Designing a nanobody against an Arm DNA-binding domain-containing protein

Our target is an Arm DNA-binding domain-containing protein from Gammaproteobacteria.

The target sequence, possibly one domain of the protein: MNSSQIKALVRAGEDVRKSVGDGLYFRIEQGTASWFVRYTYAGKRKAITLPEGYPNCSLADAKIFLQ

The starting nanobody, numbered sequentially along the chain: QVQLVESGGGLVQPGGSLRLSCAASGFPFLIFIMNWYRQVPGQGLEWVTSIDGEGDTNYADSVKGRFTVSRDNPKSTVSLQMNSLKPEDTGVYYCMAELAVKPPYEHWGQGTQVTVSS

Here is the predicted structure of the unmutated complex.
Amino acid sequence: MNSSQIKALVRAGEDVRKSVGDGLYFRIEQGTASWFVRYTYAGKRKAITLPEGYPNCSLADAKIFLQ
Amino acid sequence: QVQLVESGGGLVQPGGSLRLSCAASGFPFLIFIMNWYRQVPGQGLEWVTSIDGEGDTNYADSVKGRFTVSRDNPKSTVSLQMNSLKPEDTGVYYCMAELAVKPPYEHWGQGTQVTVSS
């Protein structure tokens, strides 16, 4: 998934959840665009939302955060 | 530069308390599961407790009810409050950070000695 695809999802405005790889996800919910990571902890699937959402945290910024 | 620096170890009498601290730097603390391990004399490395980025915790049976792990994400620190200490809690305590989404990334501290003895 690339930056143009992210912009297209935002313009469409529909609620979505898309994998961008390496456990990183992009989400639009009720008009709010955010990033989250999914992981397993103590046998449970969990998610942590990154501190900054889109567009303040771009796709490139979110990927760097995980590195 | 990744760093994990433990502190707060020492000599304490049975029934006493200690608070260990681990200061972390050089990695995105929020998305790492933080762990405490201990090396007990004559035994292998033993997992003690962990805490995820959201503050959910898990404990070894041997320490439940006596130990409390916590983290301060803005300060990138994890703490271990150890109460009702027993001689069998003696050992070197290590802070370990593991990446929640991509094992096998893990980082280890150098350890801090805890001695429970009269």

All structures and binding effects here are computed, not observed.

We begin with E54G, and the predicted binding call is no change from the template, meaning the best design so far. Glu54, in the binder's CDR2, forms a salt bridge with target Lys46 and rests against Ile48. Glycine only grazes the target's Tyr39 and Ile48, so that bridge appears dispensable, perhaps because binder Asp52 and Asp56 also pair with Lys46. We keep the template.

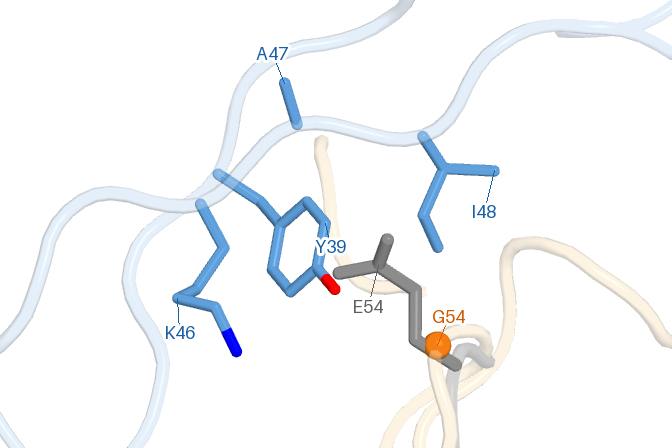
E54G near target Tyr39, Lys46 and Ile48, with the old side chain gray, the new one orange and target residues blue. Each close-up shows one of several predicted models, with close polar atoms joined by dashes; the text goes by what most predictions agree on, which may be fewer bonds.

Incorporating F32Y+T57S is predicted to boost affinity. In the binder's CDR1, Phe32 has no stable contact, while tyrosine just reaches target Gln67. Position 57, in CDR2, brushes target Tyr41 as either threonine or serine, and binder Ile31 picks up target Phe65. These small shifts don't tell us which edit matters. Both enter the template.

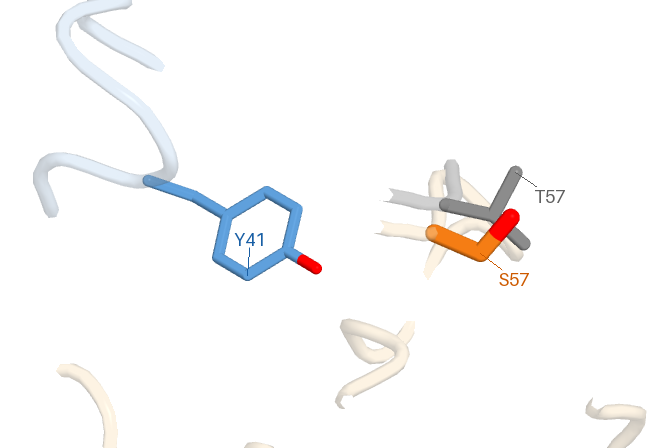
T57S beside target Tyr41.

With L99H, in CDR3, the modelled complex is likely tighter than with the template. Leucine scarcely reaches Leu66, in a target helix, whereas histidine hydrogen-bonds to that residue's backbone. This is a single edit, so we can credit it, and the plausible reason is that a polar ring offers the backbone a partner that leucine cannot. We carry His99 forward.

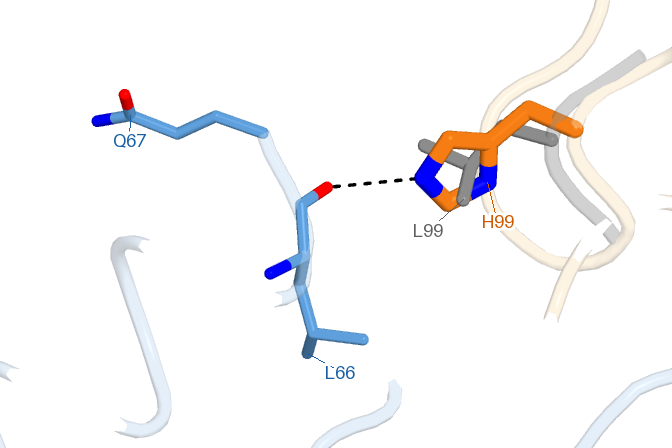
L99H with target Leu66 and Gln67.

One would expect the L30F+N58S variant to bind more weakly than the template. The binder's Leu30, in CDR1, sits against target Ile48 and Pro51, and phenylalanine extends that to Leu50 and Phe65. In CDR2, Ser58 keeps Asn58's backbone hydrogen bond with target Tyr41 and adds a further bond to it. Notice that the interface gains contacts, which leaves the loss unexplained. We drop both edits.

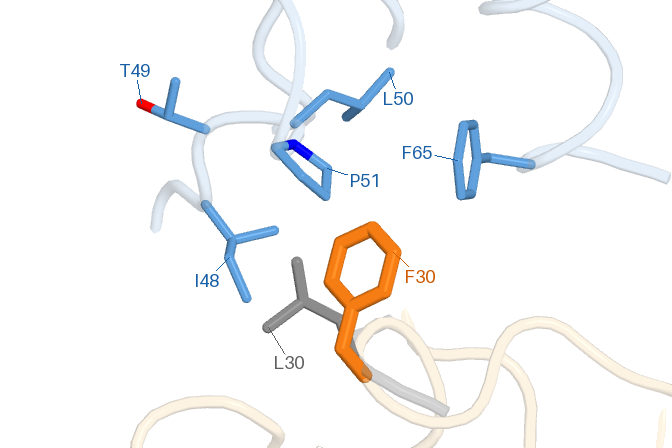
L30F among target Ile48, Leu50, Pro51 and Phe65.

Next is A100L+K102R, and the computed verdict is neutral. Both positions are in the binder's CDR3. Leu100 lies against target Tyr39 just as alanine does, so the extra bulk finds no new partner. Lys102 skims target Leu66 and Gln67, while arginine hydrogen-bonds to the Leu66 backbone. The template stays.

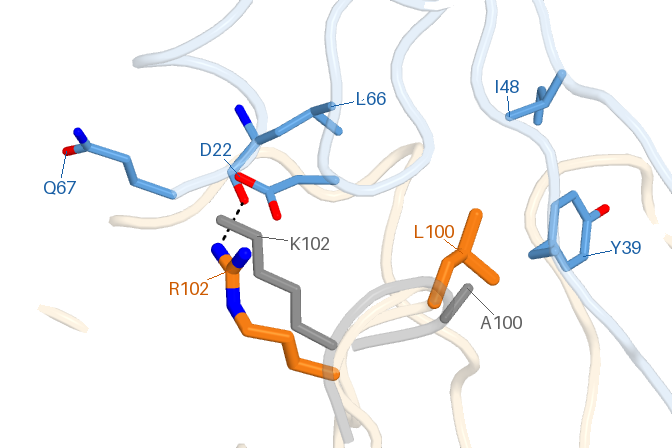
A100L+K102R near target Asp22, Tyr39, Leu66 and Gln67.

K102R alone seems not to matter for predicted binding. Arginine again turns a glancing contact into a hydrogen bond with the backbone of target Leu66. Taken with the previous trial, this suggests that neither edit is masking a benefit from the other. We keep lysine.

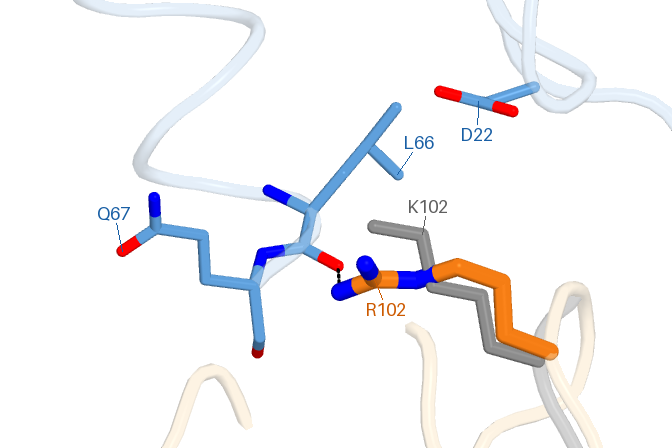
K102R with target Asp22, Leu66 and Gln67.

For L30H+N58S, the predicted call is a large loss. The binder's His30 meets the same target residues as leucine, Ile48 and Pro51, and Ser58 again adds a hydrogen bond to target Tyr41. Since L30F+N58S shares the serine and suffers less, we can infer that this nonpolar patch tolerates a polar ring less well than a hydrophobic one. Neither edit is kept.

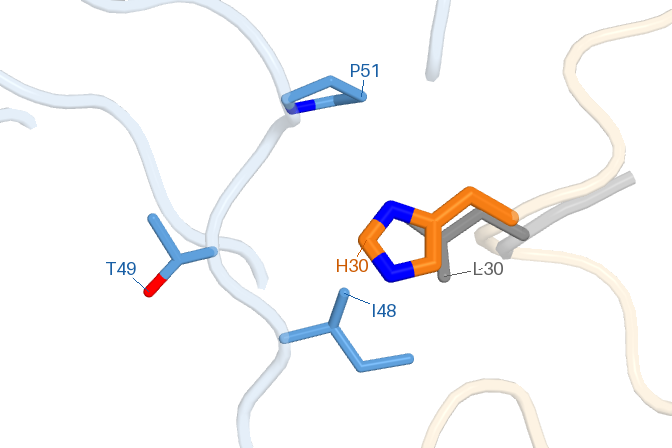
L30H beside target Ile48, Thr49 and Pro51.

Incorporating L30Y+S50I+D56W+A100M is expected to reduce affinity sharply. In the template, binder Leu30 touches target Ile48 and Pro51, and Ala100 touches Tyr39. The CDR2 residues Ser50 and Asp56 hydrogen-bond to target Tyr41, with Asp56 also bridging to Lys46. The variant cannot be placed on the target reliably, so we have no new contacts to read. Trading polar groups for bulk could be responsible, but we cannot single out an edit, and we discard all four.

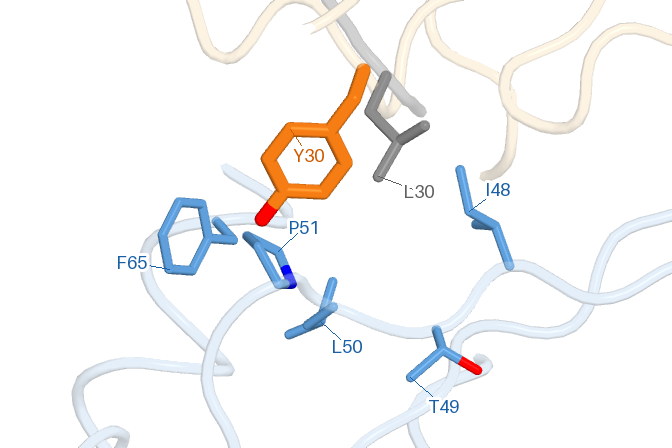
L30Y with target Ile48, Leu50, Pro51 and Phe65.

The complex bearing I33Y+E54D is likely much looser than the template's, by prediction. The binder's Ile33, in CDR1, leans against target Tyr41, and tyrosine adds contact with Tyr39 and a hydrogen bond to the Thr40 backbone. Asp54 keeps the salt bridge to target Lys46 but loses Ile48. Position 54 has already tolerated glycine, so suspicion falls on the larger residue at 33, though its contacts show no obvious fault. We set both aside.

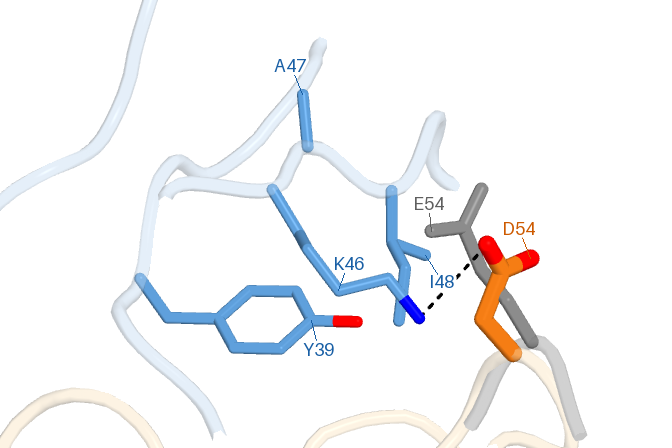
E54D near target Tyr39, Lys46 and Ile48.

One would expect E54L+P104G to bind more tightly than the template. The binder's Leu54 gives up the bridge to target Lys46 and keeps Ile48, a natural partner for a hydrophobic side chain. Position 104, in CDR3, has no lasting contact either way, although glycine may let the loop settle differently. Elsewhere, binder Pro28 gains target Gln67, Tyr32 and Lys102 hydrogen-bond to the backbones of target Gln67 and Leu66 respectively, and Ile31 loses target Phe65. We cannot divide the credit, and the pair joins the template.

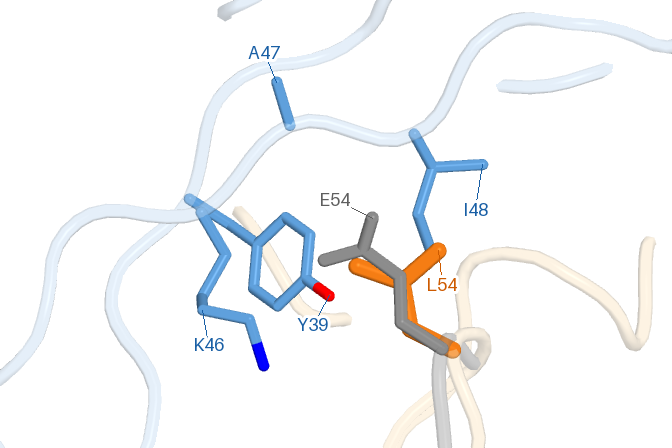
E54L near target Tyr39, Lys46 and Ile48.

We try K102R on this template, and the computed verdict is neutral. The binder's lysine already hydrogen-bonds to the backbone of target Leu66, and arginine does the same. Either long, basic side chain appears to serve, and lysine stays.

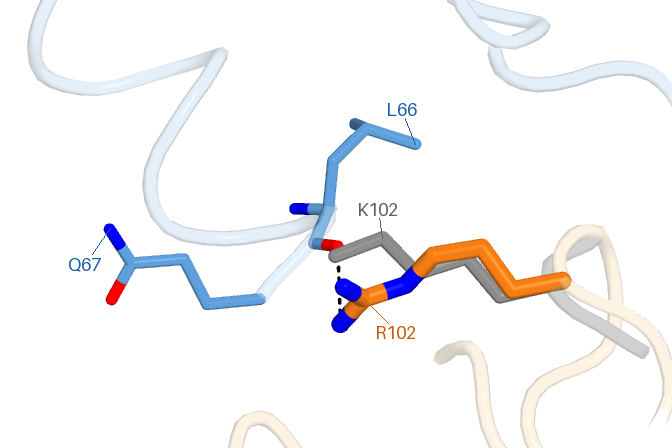
K102R beside target Leu66 and Gln67.

I31L+I33N, both in CDR1, seems to hurt predicted binding. The binder's Ile31 touches target Val37, and leucine also reaches Ile48, Phe65 and Leu66. Asn33 still meets target Tyr41, but binder Asn58 loses its backbone hydrogen bond there. A polar amide may support that aromatic ring less well than isoleucine, though neither edit is tested alone. We keep both isoleucines.

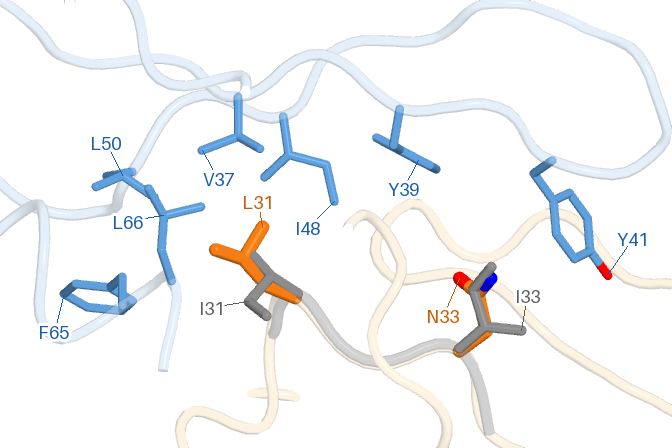
I31L+I33N among target Val37, Tyr41, Ile48, Phe65 and Leu66.

The predicted call for D56E+A100G+K102R+Y105F is a gain. The binder's longer Glu56 preserves aspartate's contacts with target Tyr41 and Lys46 and adds a salt bridge to Lys44, while binder Ser50 nestles against Tyr41. Meanwhile, CDR3 touches less. Gly100 only skims target Tyr39 and Thr40, Arg102 lacks lysine's bond to Leu66, and Phe105 loses tyrosine's faint contact with Gln67. The new bridge is a tempting explanation, but this trial doesn't isolate it. All four edits go forward.

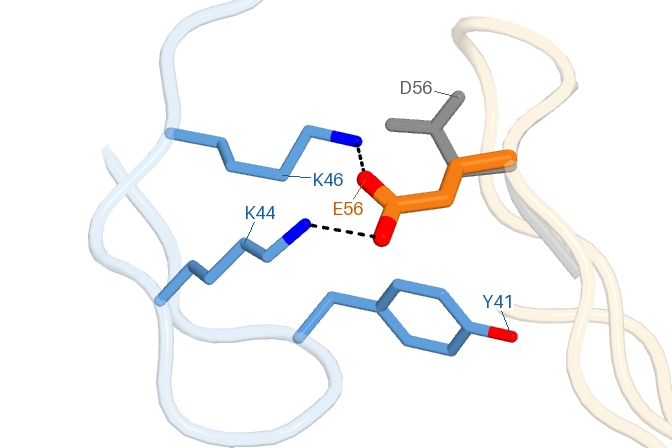
D56E with target Tyr41, Lys44 and Lys46.

Incorporating P28D+S50P is predicted to reduce affinity greatly. In CDR1, Asp28 keeps proline's contact with target Phe65 but loses Gln67. The binder's Pro50 still touches target Tyr41, yet with neither a hydroxyl nor a backbone NH, it makes none of serine's hydrogen bonds. Binder Asn58 loses its bond to Tyr41 too. That broken network is a plausible cause, as is a charge placed beside Phe65. The template stands.

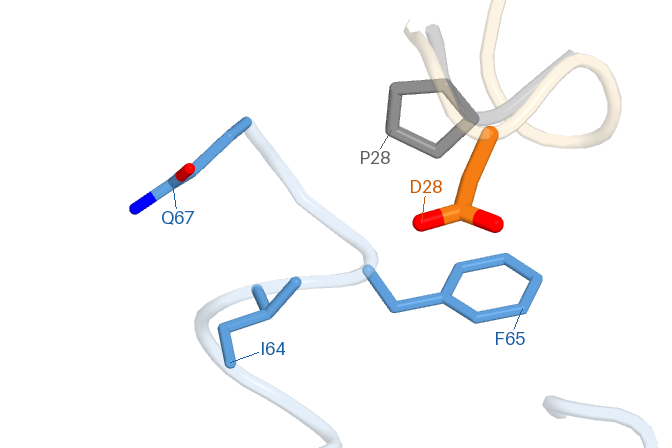
P28D near target Ile64, Phe65 and Gln67.

With S50L+F105L, the modelled complex is likely far looser than with the template. The binder's position 105 has no steady partner before or after. Leu50 touches target Tyr41 without serine's hydrogen bonds, and binder Asp52 and Glu56 both lose their hold on that tyrosine. Every serine replacement has come with a large predicted loss, always alongside other edits, which suggests that this spot needs something small and polar. We reject the pair.

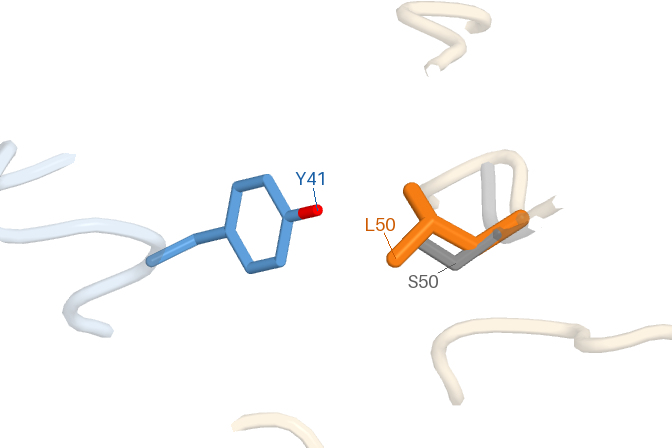
S50L against target Tyr41.

One would expect the F105Y reversion to bind just as tightly as the template. Neither ring makes a persistent contact with the target, so the hydroxyl appears unimportant. The binder keeps Phe105.

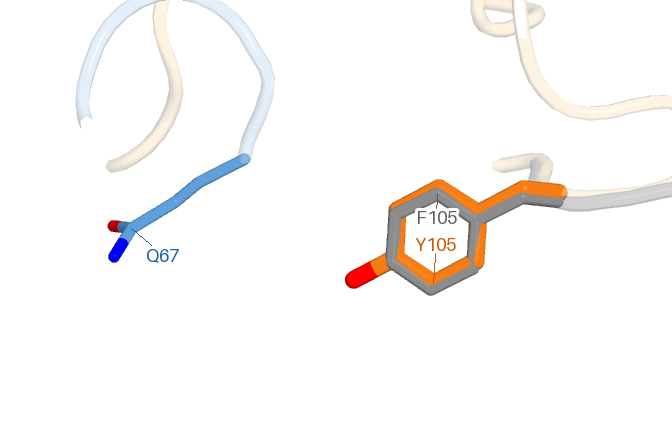
F105Y near target Gln67.

For the reversion E56D, the computed verdict is neutral. The binder's aspartate loses the bridge to target Lys44 but retains Tyr41 and Lys46. So the Lys44 bridge is unlikely to explain the earlier four-edit gain by itself, and its source remains unresolved. Glu56 stays.

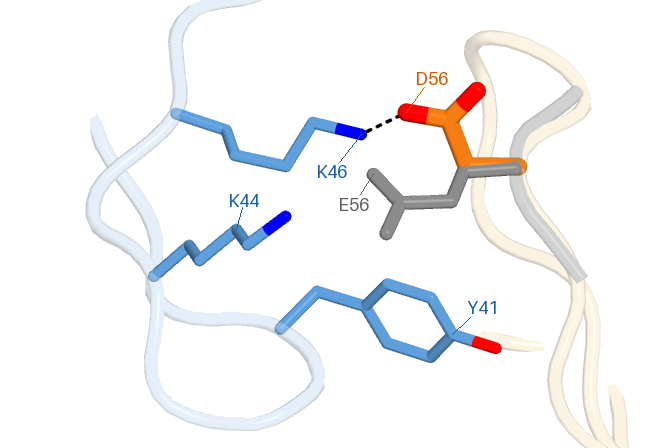
E56D with target Tyr41, Lys44 and Lys46.

L30T+Y32T seems to hurt predicted binding badly. The binder's Thr30 only brushes target Ile48 and Phe65, giving up leucine's fit against Ile48 and Pro51. Thr32 loses tyrosine's bond to the backbone of target Gln67. Binder Pro28 also lets go of Gln67, and His99 loses its bond to target Leu66, although Ile31 and Val101 find new contacts. The shorter side chains probably leave CDR1 unable to span this surface. We keep neither.

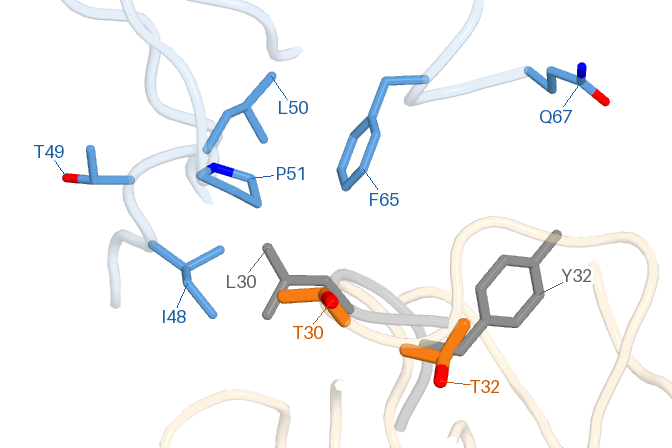
L30T+Y32T near target Ile48, Pro51, Phe65 and Gln67.

That leaves our best design, carrying F32Y+E54L+D56E+T57S+L99H+A100G+K102R+P104G+Y105F. It has a confidently modelled interface and is predicted to bind far better than the starting nanobody.

Its sequence is: QVQLVESGGGLVQPGGSLRLSCAASGFPFLIYIMNWYRQVPGQGLEWVTSIDGLGESNYADSVKGRFTVSRDNPKSTVSLQMNSLKPEDTGVYYCMAEHGVRPGFEHWGQGTQVTVSS

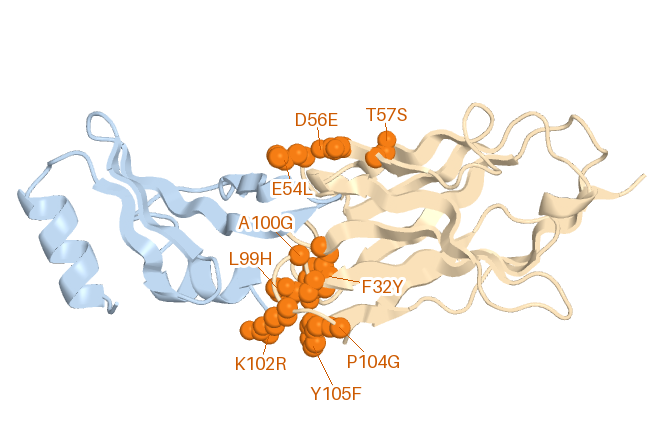
The final complex, with the target pale blue, the binder pale orange and side chains that differ from the start as orange spheres.

So what does this target want? Around its Tyr41, the predictions favor a small polar serine at binder position 50, supported by isoleucine at 33 and asparagine at 58. They favor keeping acids near the target's Lys46, with aspartate at 52, which is never varied here, and either aspartate or glutamate at 56. Position 54 needs no charge, and leucine there suits target Ile48.

For the target's hydrophobic Val37, Ile48, Pro51 and Phe65, the predictions favor the binder's original Pro28, Leu30 and Ile31. At the target's chain end, they favor hydrogen bonds to the backbone of Leu66 and Gln67, from binder His99 and, less certainly, Tyr32. Positions 100, 102 and 105 look more forgiving.

The changes to avoid, judging from combined edits, are polar or aromatic replacements at binder positions 30 and 33, and anything at 50 that sacrifices the hydrogen bonds to target Tyr41. Extra contacts alone are no guarantee of better predicted binding.